# Mutating a nanobody against a TCA17-like protein

The target was a TCA17-like protein from Saccharomycetaceae, possibly a single domain of it: MSLVPCFVSLIDELDKPILIYVPNETENELNDVLKYNVLSNISLDYFESPLITWTSLDTKPLLKSIFQLEGVSVFGMLIKQTGLKIVIGFAQNTLNGGDDELKEIDQIFESVRKIYVRVKCNPLIANGDEISTVESLERKFDELFTSTEVEL

The binder began as this nanobody (VHH): QVQLQESGGGLVQPGGSLRLSCAASGFTLGLLGVGWFRQAPGKEREFVAASSAGGSSTNYADSVKGRFTISTDNAKNTVYLQMNSLNSGDTAVYYCAANNDFYRVYPSDEEYHYWGQGTQVTVSS

Co-folded model of the target and the binder:
């Protein structure tokens, strides 16, 4: 997987943030985290817009490019059955558009969705506190987005 | 904010060709579904052509199929409409439009959220 997001935001059915995950710490992380929180918040207006269709007629969630702001291209997906909102940003200068790139973005969303379902539906994690759920998501996202060679 | 600006319209003889351009700013066009519509005086706006984000799927109105081609140059953030074998029925204001849906190619103008101001094409002998 060659494309790495700037942030992954999970938002529950009540519009409460579950997690904003930021891969890698090579950037100015404090200012970036504040920016990503703002971008995630802005995306909520798009999920509420009557002009945007988030689910196909057969109830399949639709991946959309929502907006581009502050050098970030922001994409969204609404899981109608649970009300989960997935918001993922990519550095705008890393995106040119095209079918291969769109497929990679779609695969990233699918992976994030699967990780969330696995953590949410795992009885060993689901019975824990909110902090344990967030830590499990962070570990899984680290595995997904920060491939590193393991030294024995 | 997505902004679309058409260009390339003008006067052309029957049987001639034109290439319309639609430059986008404020958004990466390759992440948007795009379309061309046209409106002749006194008529309803009608679908001409549409392309999915990335360009893998296209749709054309029957009246232009085989004569018109929609294409995208992502490096220039521009979508094109190549119009060949023009006739008087092609005289209209042509509009560029876009939406946030990656995969679908809509022939209906109500599915498009961003619109250019239009460029006039006149086919006249």
């Amino acid at each position: 997987m060659s494309l790495v997001p700037c942030f992954v935001s999970l938002i529950d059915e009540l519009d409460k943030p579950i997690l904003i995950y930021v891969p890698n710490e090579t950037e100015n992380e404090l200012n970036d985290v504040l920016k990503y929180n703002v971008l995630s918040n802005i995306s909520l207006d798009y999920f509420e817009s009557p002009l945007i269709t988030w689910t196909s007629l057969d109830t399949k969630p639709l991946l959309k490019s929502i907006f581009q702001l502050e050098g970030v291209s922001v994409f969204g997906m609404l899981i109608k059955q649970t009300g989960l909102k997935i918001v993922i940003g990519f550095a705008q200068n890393t995106l040119n558009g095209g079918d291969d790139e769109l497929k990679e973005i779609d695969q990233i969303f699918e992976s994030v969705r699967k990780i969330y379902v696995r953590v949410k539906c795992n009885p060993l994690i689901a019975n824990g506190d909110e902090i344990s759920t967030v830590e499990s998501l962070e570990r899984k996202f680290d595995e997904l987005f920060t491939s590193t060679e393991v030294e024995l | 904010q997505v902004q679309l600006q058409e260009s390339g319209g003008g006067l052309v003889q029957p049987g001639g060709s034109l290439r319309l351009s639609c430059a986008a700013s404020g958004f990466t066009l390759g992440l948007l579904g795009v379309g061309w519509f046209r409106q002749a005086p006194g008529k309803e706006r009608e679908f001409v052509a549409a392309s999915s984000a990335g360009g893998s799927s296209t749709n054309y109105a029957d009246s232009v199929k085989g004569r018109f081609t929609i294409s995208t140059d992502n490096a220039k953030n521009t979508v094109y409409l190549q119009m060949n074998s023009l006739n008087s029925g092609d005289t209209a204001v042509y509009y560029c439009a876009a939406n946030n849906d990656f995969y679908r190619v809509y022939p209906s103008d109500e599915e498009y959220h961003y619109w250019g101001q239009g460029t006039q094409v006149t086919v006249s002998s």

Residues are numbered sequentially along each chain, without an antibody scheme. All structures and binding effects described here were predicted, and none was measured.

The site centered on a target strand running from Lys64 to Gln68, beside a hydrophobic patch formed by Leu63, Phe75 and Leu102. The binder's CDR1 loop met the strand through Phe27, Thr28 and Leu31. In CDR3, Asn100 and Asp101 made polar contacts with the strand, Phe102 covered the patch, and His113 reached target Leu51 in a loop. Each variant was made from the best design so far and compared with it.

1. T28N replaced a CDR1 threonine that hydrogen-bonded to target Gln68 through both backbone and side chain. The variant underperformed badly in silico and was dropped. No reliable complex emerged, but threonine's short, branched side chain may have held a bonding geometry that asparagine could not reproduce.

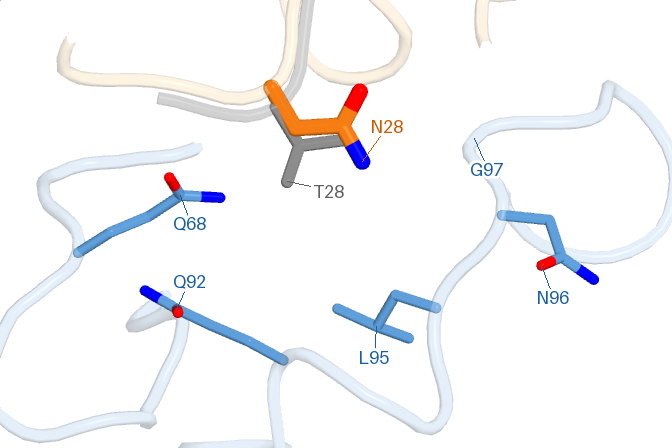
T28N is shown with the old side chain in gray, the new one in orange, and target Gln68, Gln92, Leu95, Asn96 and Gly97 in blue. Dashes in these pictures mark polar contacts in a single prediction; the text follows the consensus of the predictions, so the two can differ.

2. Y114V shortened a CDR3 tyrosine that had no persistent contact with the target. In silico, it fell far below the starting design, and its placement on the target became uncertain. The starting contacts did not explain this loss.

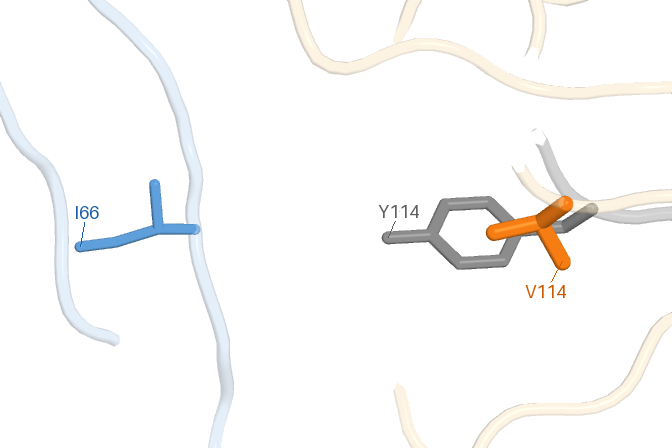
Y114V is shown with target Ile66.

3. H113F exchanged the CDR3 histidine that rested against target Leu51 and hydrogen-bonded to its backbone. The variant roughly matched the starting design in silico and was not kept. Phenylalanine made no lasting target contact, suggesting that the histidine's contacts contributed little at this stage.

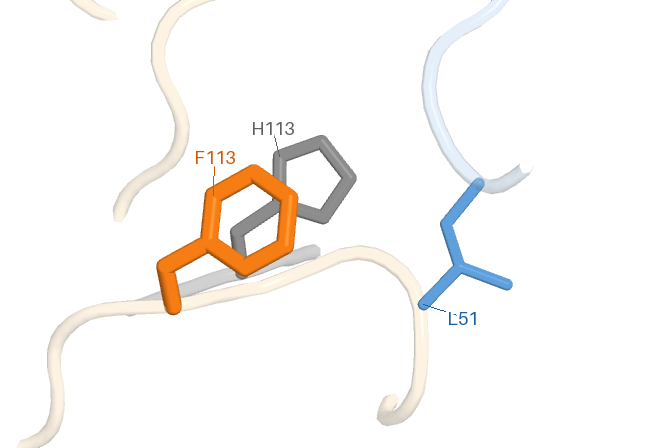
H113F is shown with target Leu51.

4. N100D put a negative charge in CDR3, where asparagine had lain against target Ser65 and bonded to its backbone. It underperformed by a wide margin in silico and gave no dependable binding pose. Aspartate lacks asparagine's side-chain hydrogen-bond donor, and a charge so near the target backbone was probably costly.

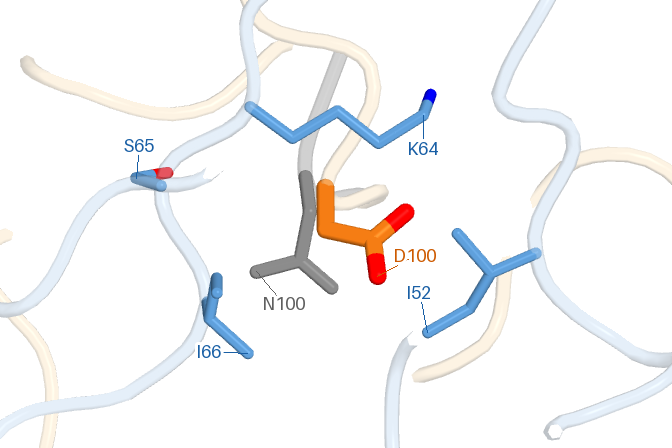
N100D is overlaid on the earlier design's pose, with target Ile52, Lys64, Ser65 and Ile66.

5. A53L enlarged a CDR2 alanine that only grazed target Asp99 and Leu102. This variant underperformed in silico. Leucine touched the same residues just as lightly. Binder Asn100 gained a backbone hydrogen bond to target Ser65, and binder Asp101 took over from Phe102 in packing against target Lys64. The extra bulk apparently shifted the interface without finding a pocket.

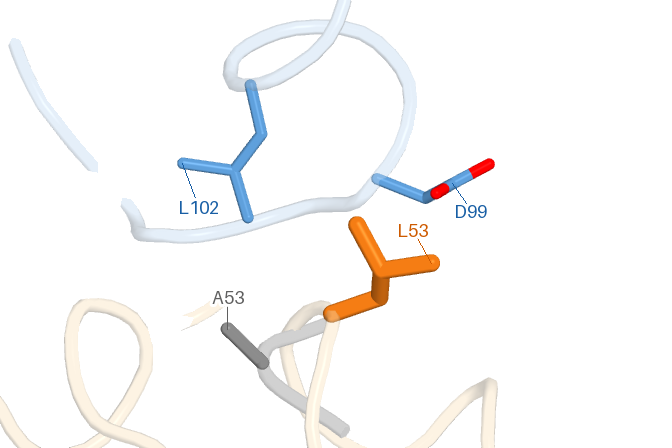
A53L is shown with target Asp99 and Leu102.

6. L32I moved the branch point of a CDR1 leucine that lightly brushed target Ser65. The variant underperformed severely in silico and could not be placed reliably. So faint a contact offered little explanation, although branching next to the backbone may have disturbed the loop.

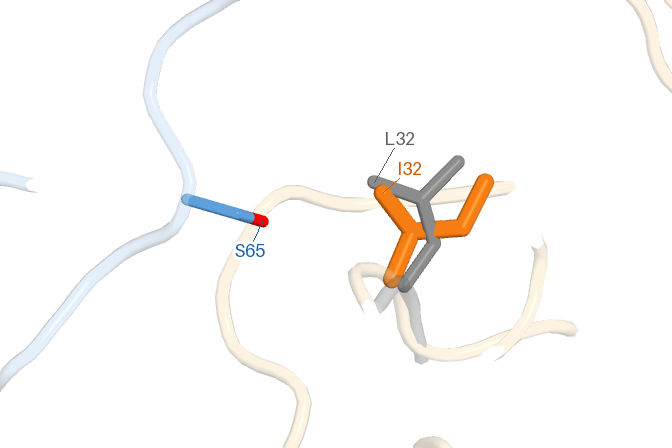
L32I is overlaid on the earlier design's pose, with target Ser65.

7. G55H added a side chain to a CDR2 glycine in marginal contact with target Asp99. The computed result was about level with the starting design, so glycine stayed. Histidine found no stable partner on the target and probably faced solvent.

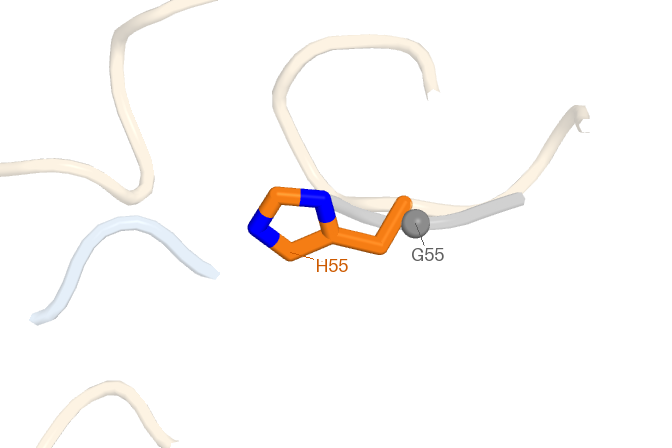
G55H is shown with no target residue near enough to draw.

8. L31Y altered the CDR1 leucine that packed against target Phe75 and bonded through its backbone to target Ser65. The variant performed on a par with the starting design in silico and was not adopted. Tyrosine preserved both contacts, added packing against target Leu95, Gly97 and Leu102, and hydrogen-bonded to target Glu101. The cost of accommodating a larger, more polar group may have offset these additions.

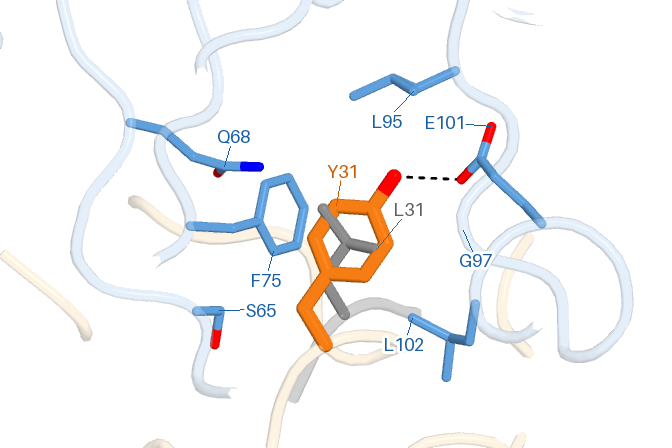
L31Y is shown with target residues including Ser65, Phe75, Leu95, Gly97, Glu101 and Leu102.

9. G30S changed a CDR1 glycine that skimmed target Asn96, Gly97, Gly98 and Leu102. The starting design outperformed it in silico. Serine retained only a faint contact with target Gly97, suggesting that even a small side chain hindered the approach to this target loop.

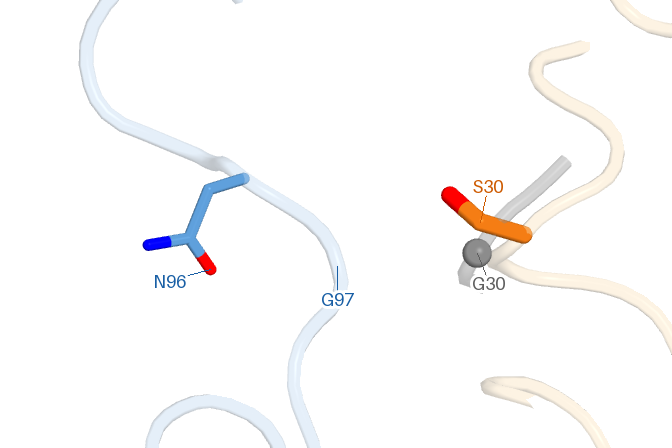
G30S is shown with target Asn96 and Gly97.

10. N100G removed the CDR3 side chain that had packed against target Ser65 and bonded to its backbone. The variant outperformed the starting design in silico and became the best design so far. Glycine formed a backbone-to-backbone hydrogen bond with target Ser65, and binder Phe102 gained packing against target Ile105. Losing the side chain probably let CDR3 settle closer to the strand.

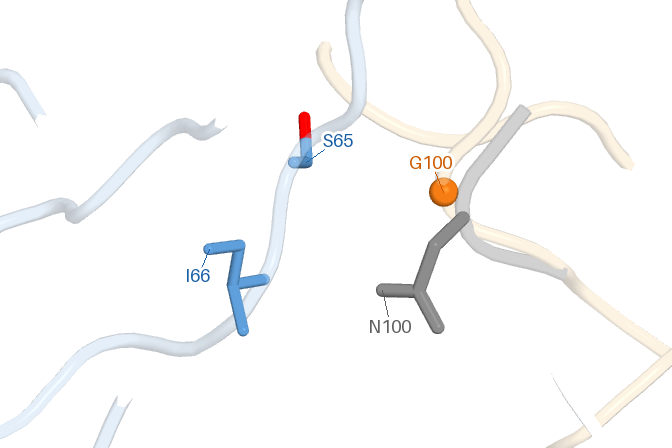
N100G is shown with target Ser65 and Ile66.

11. L32F introduced an aromatic ring where the CDR1 leucine had scarcely reached target Ser65. It outperformed the N100G design in silico and was carried forward. The ring packed against target Ser65. Binder Thr28 and Ala53 gained packing against target Asn96 and Leu102, respectively, and binder Phe102 formed a backbone-to-backbone bond with target Leu63. Meanwhile, binder Phe27 lost its packing against target Ser65, Ile66 and Phe67. Unlike isoleucine, the ring seemed to fill a gap and reseat the loops favorably.

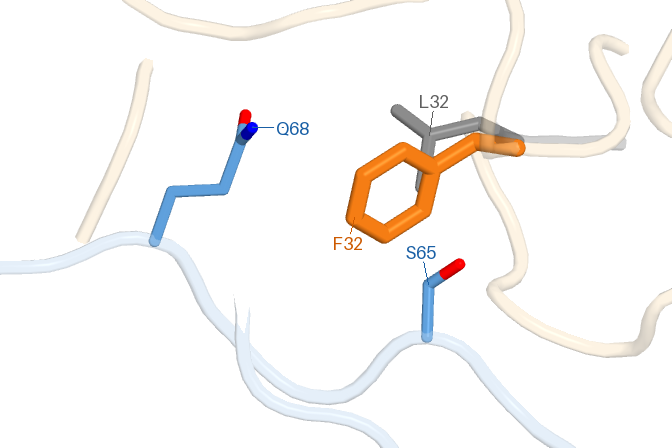
L32F is shown with target Ser65 and Gln68.

12. H113D substituted an acid for the CDR3 histidine, which now lay against target Leu51 and Ile52 and still bonded to the Leu51 backbone. In silico, it greatly underperformed the N100G+L32F design. Aspartate hardly touched either residue. Binder Asp101 lost its salt bridge to target Lys64, and binder Ala53 its packing against target Leu102. Since phenylalanine had been tolerated here earlier, the added charge was a likelier cause than the missing histidine contacts.

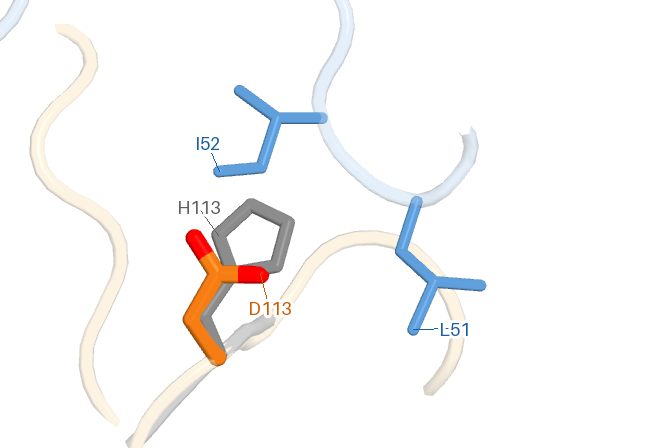
H113D is shown with target Leu51 and Ile52.

13. F102Y added a hydroxyl to the CDR3 ring nestled among target Leu63, Lys64, Phe75, Leu102 and Ile105, at a residue whose backbone bonded to that of Leu63. The variant underperformed heavily in silico, with no trustworthy pose. This largely hydrophobic pocket probably lacked either room or a bonding partner for the hydroxyl.

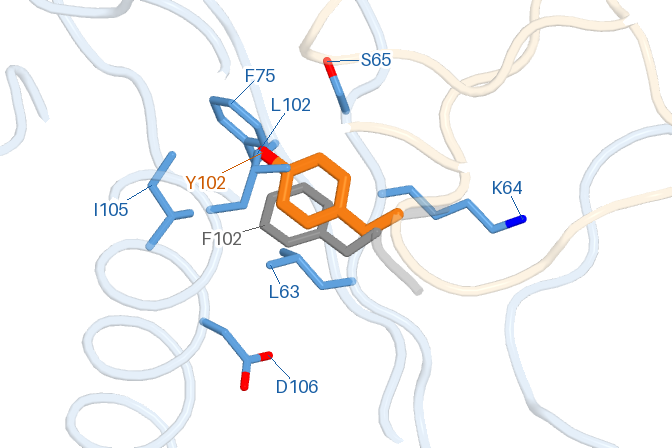
F102Y is shown with target residues including Leu63, Lys64, Phe75, Leu102 and Ile105.

14. T28N was applied to N100G+L32F, where the threonine contacted target Asn96 alongside its hydrogen bonds to target Gln68. The best design so far vastly outperformed it in silico. Again the complex was poorly defined, reinforcing the inference that this position depended on threonine's geometry.

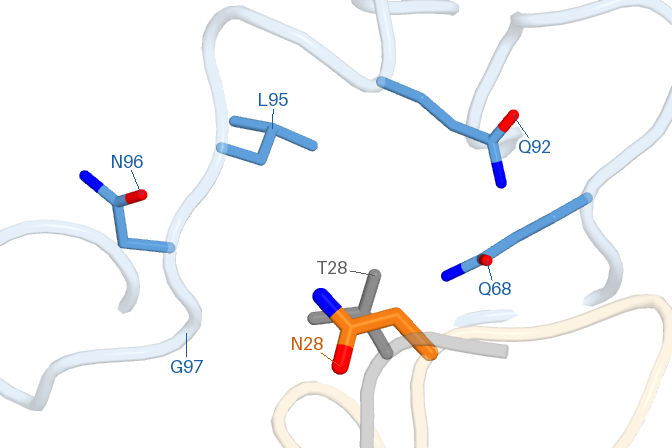
T28N is shown with target Gln68, Gln92, Leu95, Asn96 and Gly97.

15. G54S gave a small polar side chain to a CDR2 glycine at the fringe of target Gly98, Asp99 and Leu102. This mutation outperformed the best design so far in silico and was retained. Serine only grazed target Asp99 and Leu102, while binder Ala53 lost its packing against the latter. These contacts did not account for the gain, though serine may have made CDR2 less flexible.

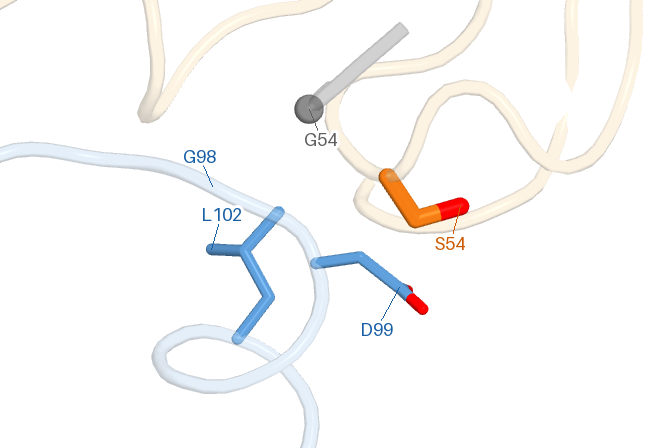
G54S is shown with target Gly98, Asp99 and Leu102.

16. N99T replaced a CDR3 asparagine in slight contact with target Lys64. Against N100G+L32F+G54S, it underperformed sharply in silico. Threonine had no consistent target contact. Binder Ser54 gained packing and a hydrogen bond with target Asp99, but binder Leu31 lost its packing against target Gly97. Binder Phe102 also lost its backbone bond to target Leu63 and its packing against target Ile105. The branched side chain may have distorted CDR3 and loosened that ring's fit.

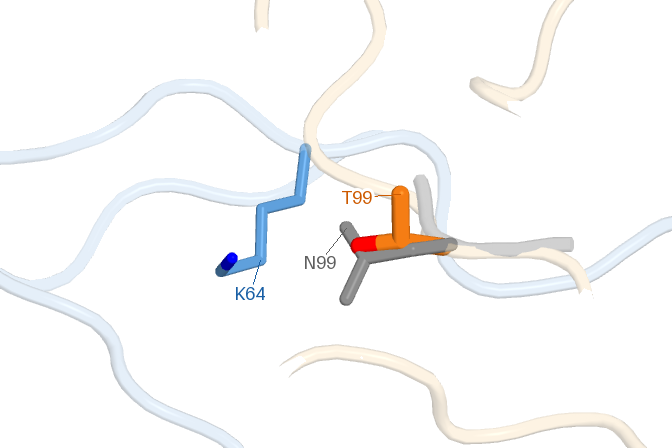
N99T is shown with target Lys64.

17. H113D was tried with Ser54 present in the binder, where the histidine still packed against target Leu51 and Ile52 and bonded to the Leu51 backbone. The variant strongly underperformed in silico. Aspartate packed against target Ile52 and formed a salt bridge with target Lys64, while binder Asp101 lost its own. Binder Val2 gained packing against target Phe67, and binder Gly26 and Tyr103 bonded to the backbones of target Gln68 and Lys103, respectively. Packing was lost between binder Thr28 and target Asn96, and between binder Leu31 and target Leu95. The second acid probably disrupted the existing charge pairing at a cost the new contacts could not repay.

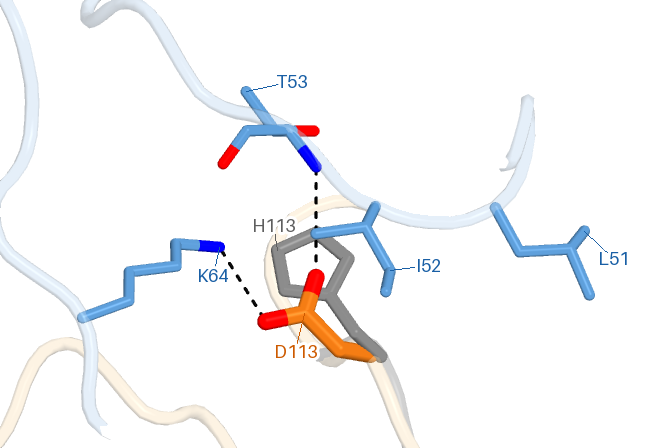
H113D is shown with the old binder overlaid on the new pose, beside target Leu51, Ile52, Thr53 and Lys64.

18. G30S revisited the CDR1 glycine, now in light contact with target Gly97, Gly98 and Leu102. It underperformed the best design so far by a large margin in silico and yielded no convincing complex. Both serine variants suggested that this position needed glycine's small size or backbone freedom.

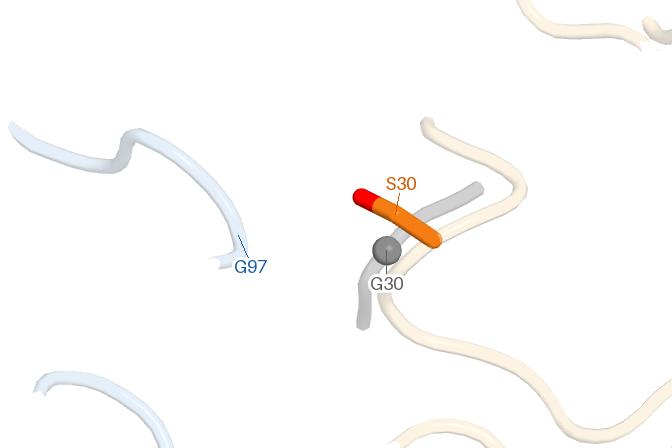
G30S is shown with target Gly97.

The best design overall, L32F+G54S+N100G, far outperformed the start in silico and had a confidently predicted interface. Its sequence was: QVQLQESGGGLVQPGGSLRLSCAASGFTLGLFGVGWFRQAPGKEREFVAASSASGSSTNYADSVKGRFTISTDNAKNTVYLQMNSLNSGDTAVYYCAANGDFYRVYPSDEEYHYWGQGTQVTVSS

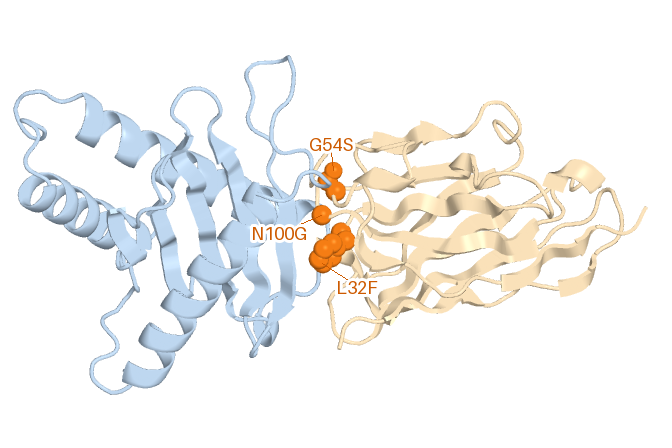
The final complex is shown with the target in pale blue, the binder in pale orange, and the side chains that differ from the start as orange spheres.

The predictions favored a binder that hydrogen-bonded along the target's strand and filled the adjacent hydrophobic patch. Binder Thr28 held target Gln68, the backbones of binder Leu31 and Gly100 bonded to target Ser65, and binder Asp101 paired with target Lys64. The patch suited phenylalanine at binder position 102 and leucine at 31, where tyrosine offered no advantage. Phenylalanine at binder position 32, serine at 54 and glycine at 30 were also preferred. Around this core, binder Tyr103, Arg104, Glu111, His113 and Tyr114 met target Asp106, Leu62, Thr53, Leu51 and the Ile66 backbone, respectively.

On the binder, the predictions disfavored aspartate at 100 or 113, a ring hydroxyl at 102, asparagine at 28, serine at 30, leucine at 53, and the beta-branched replacements tried at 32, 99 and 114. Added contacts alone did not ensure better predicted binding, and preserving the fit of the central residues appeared to matter more.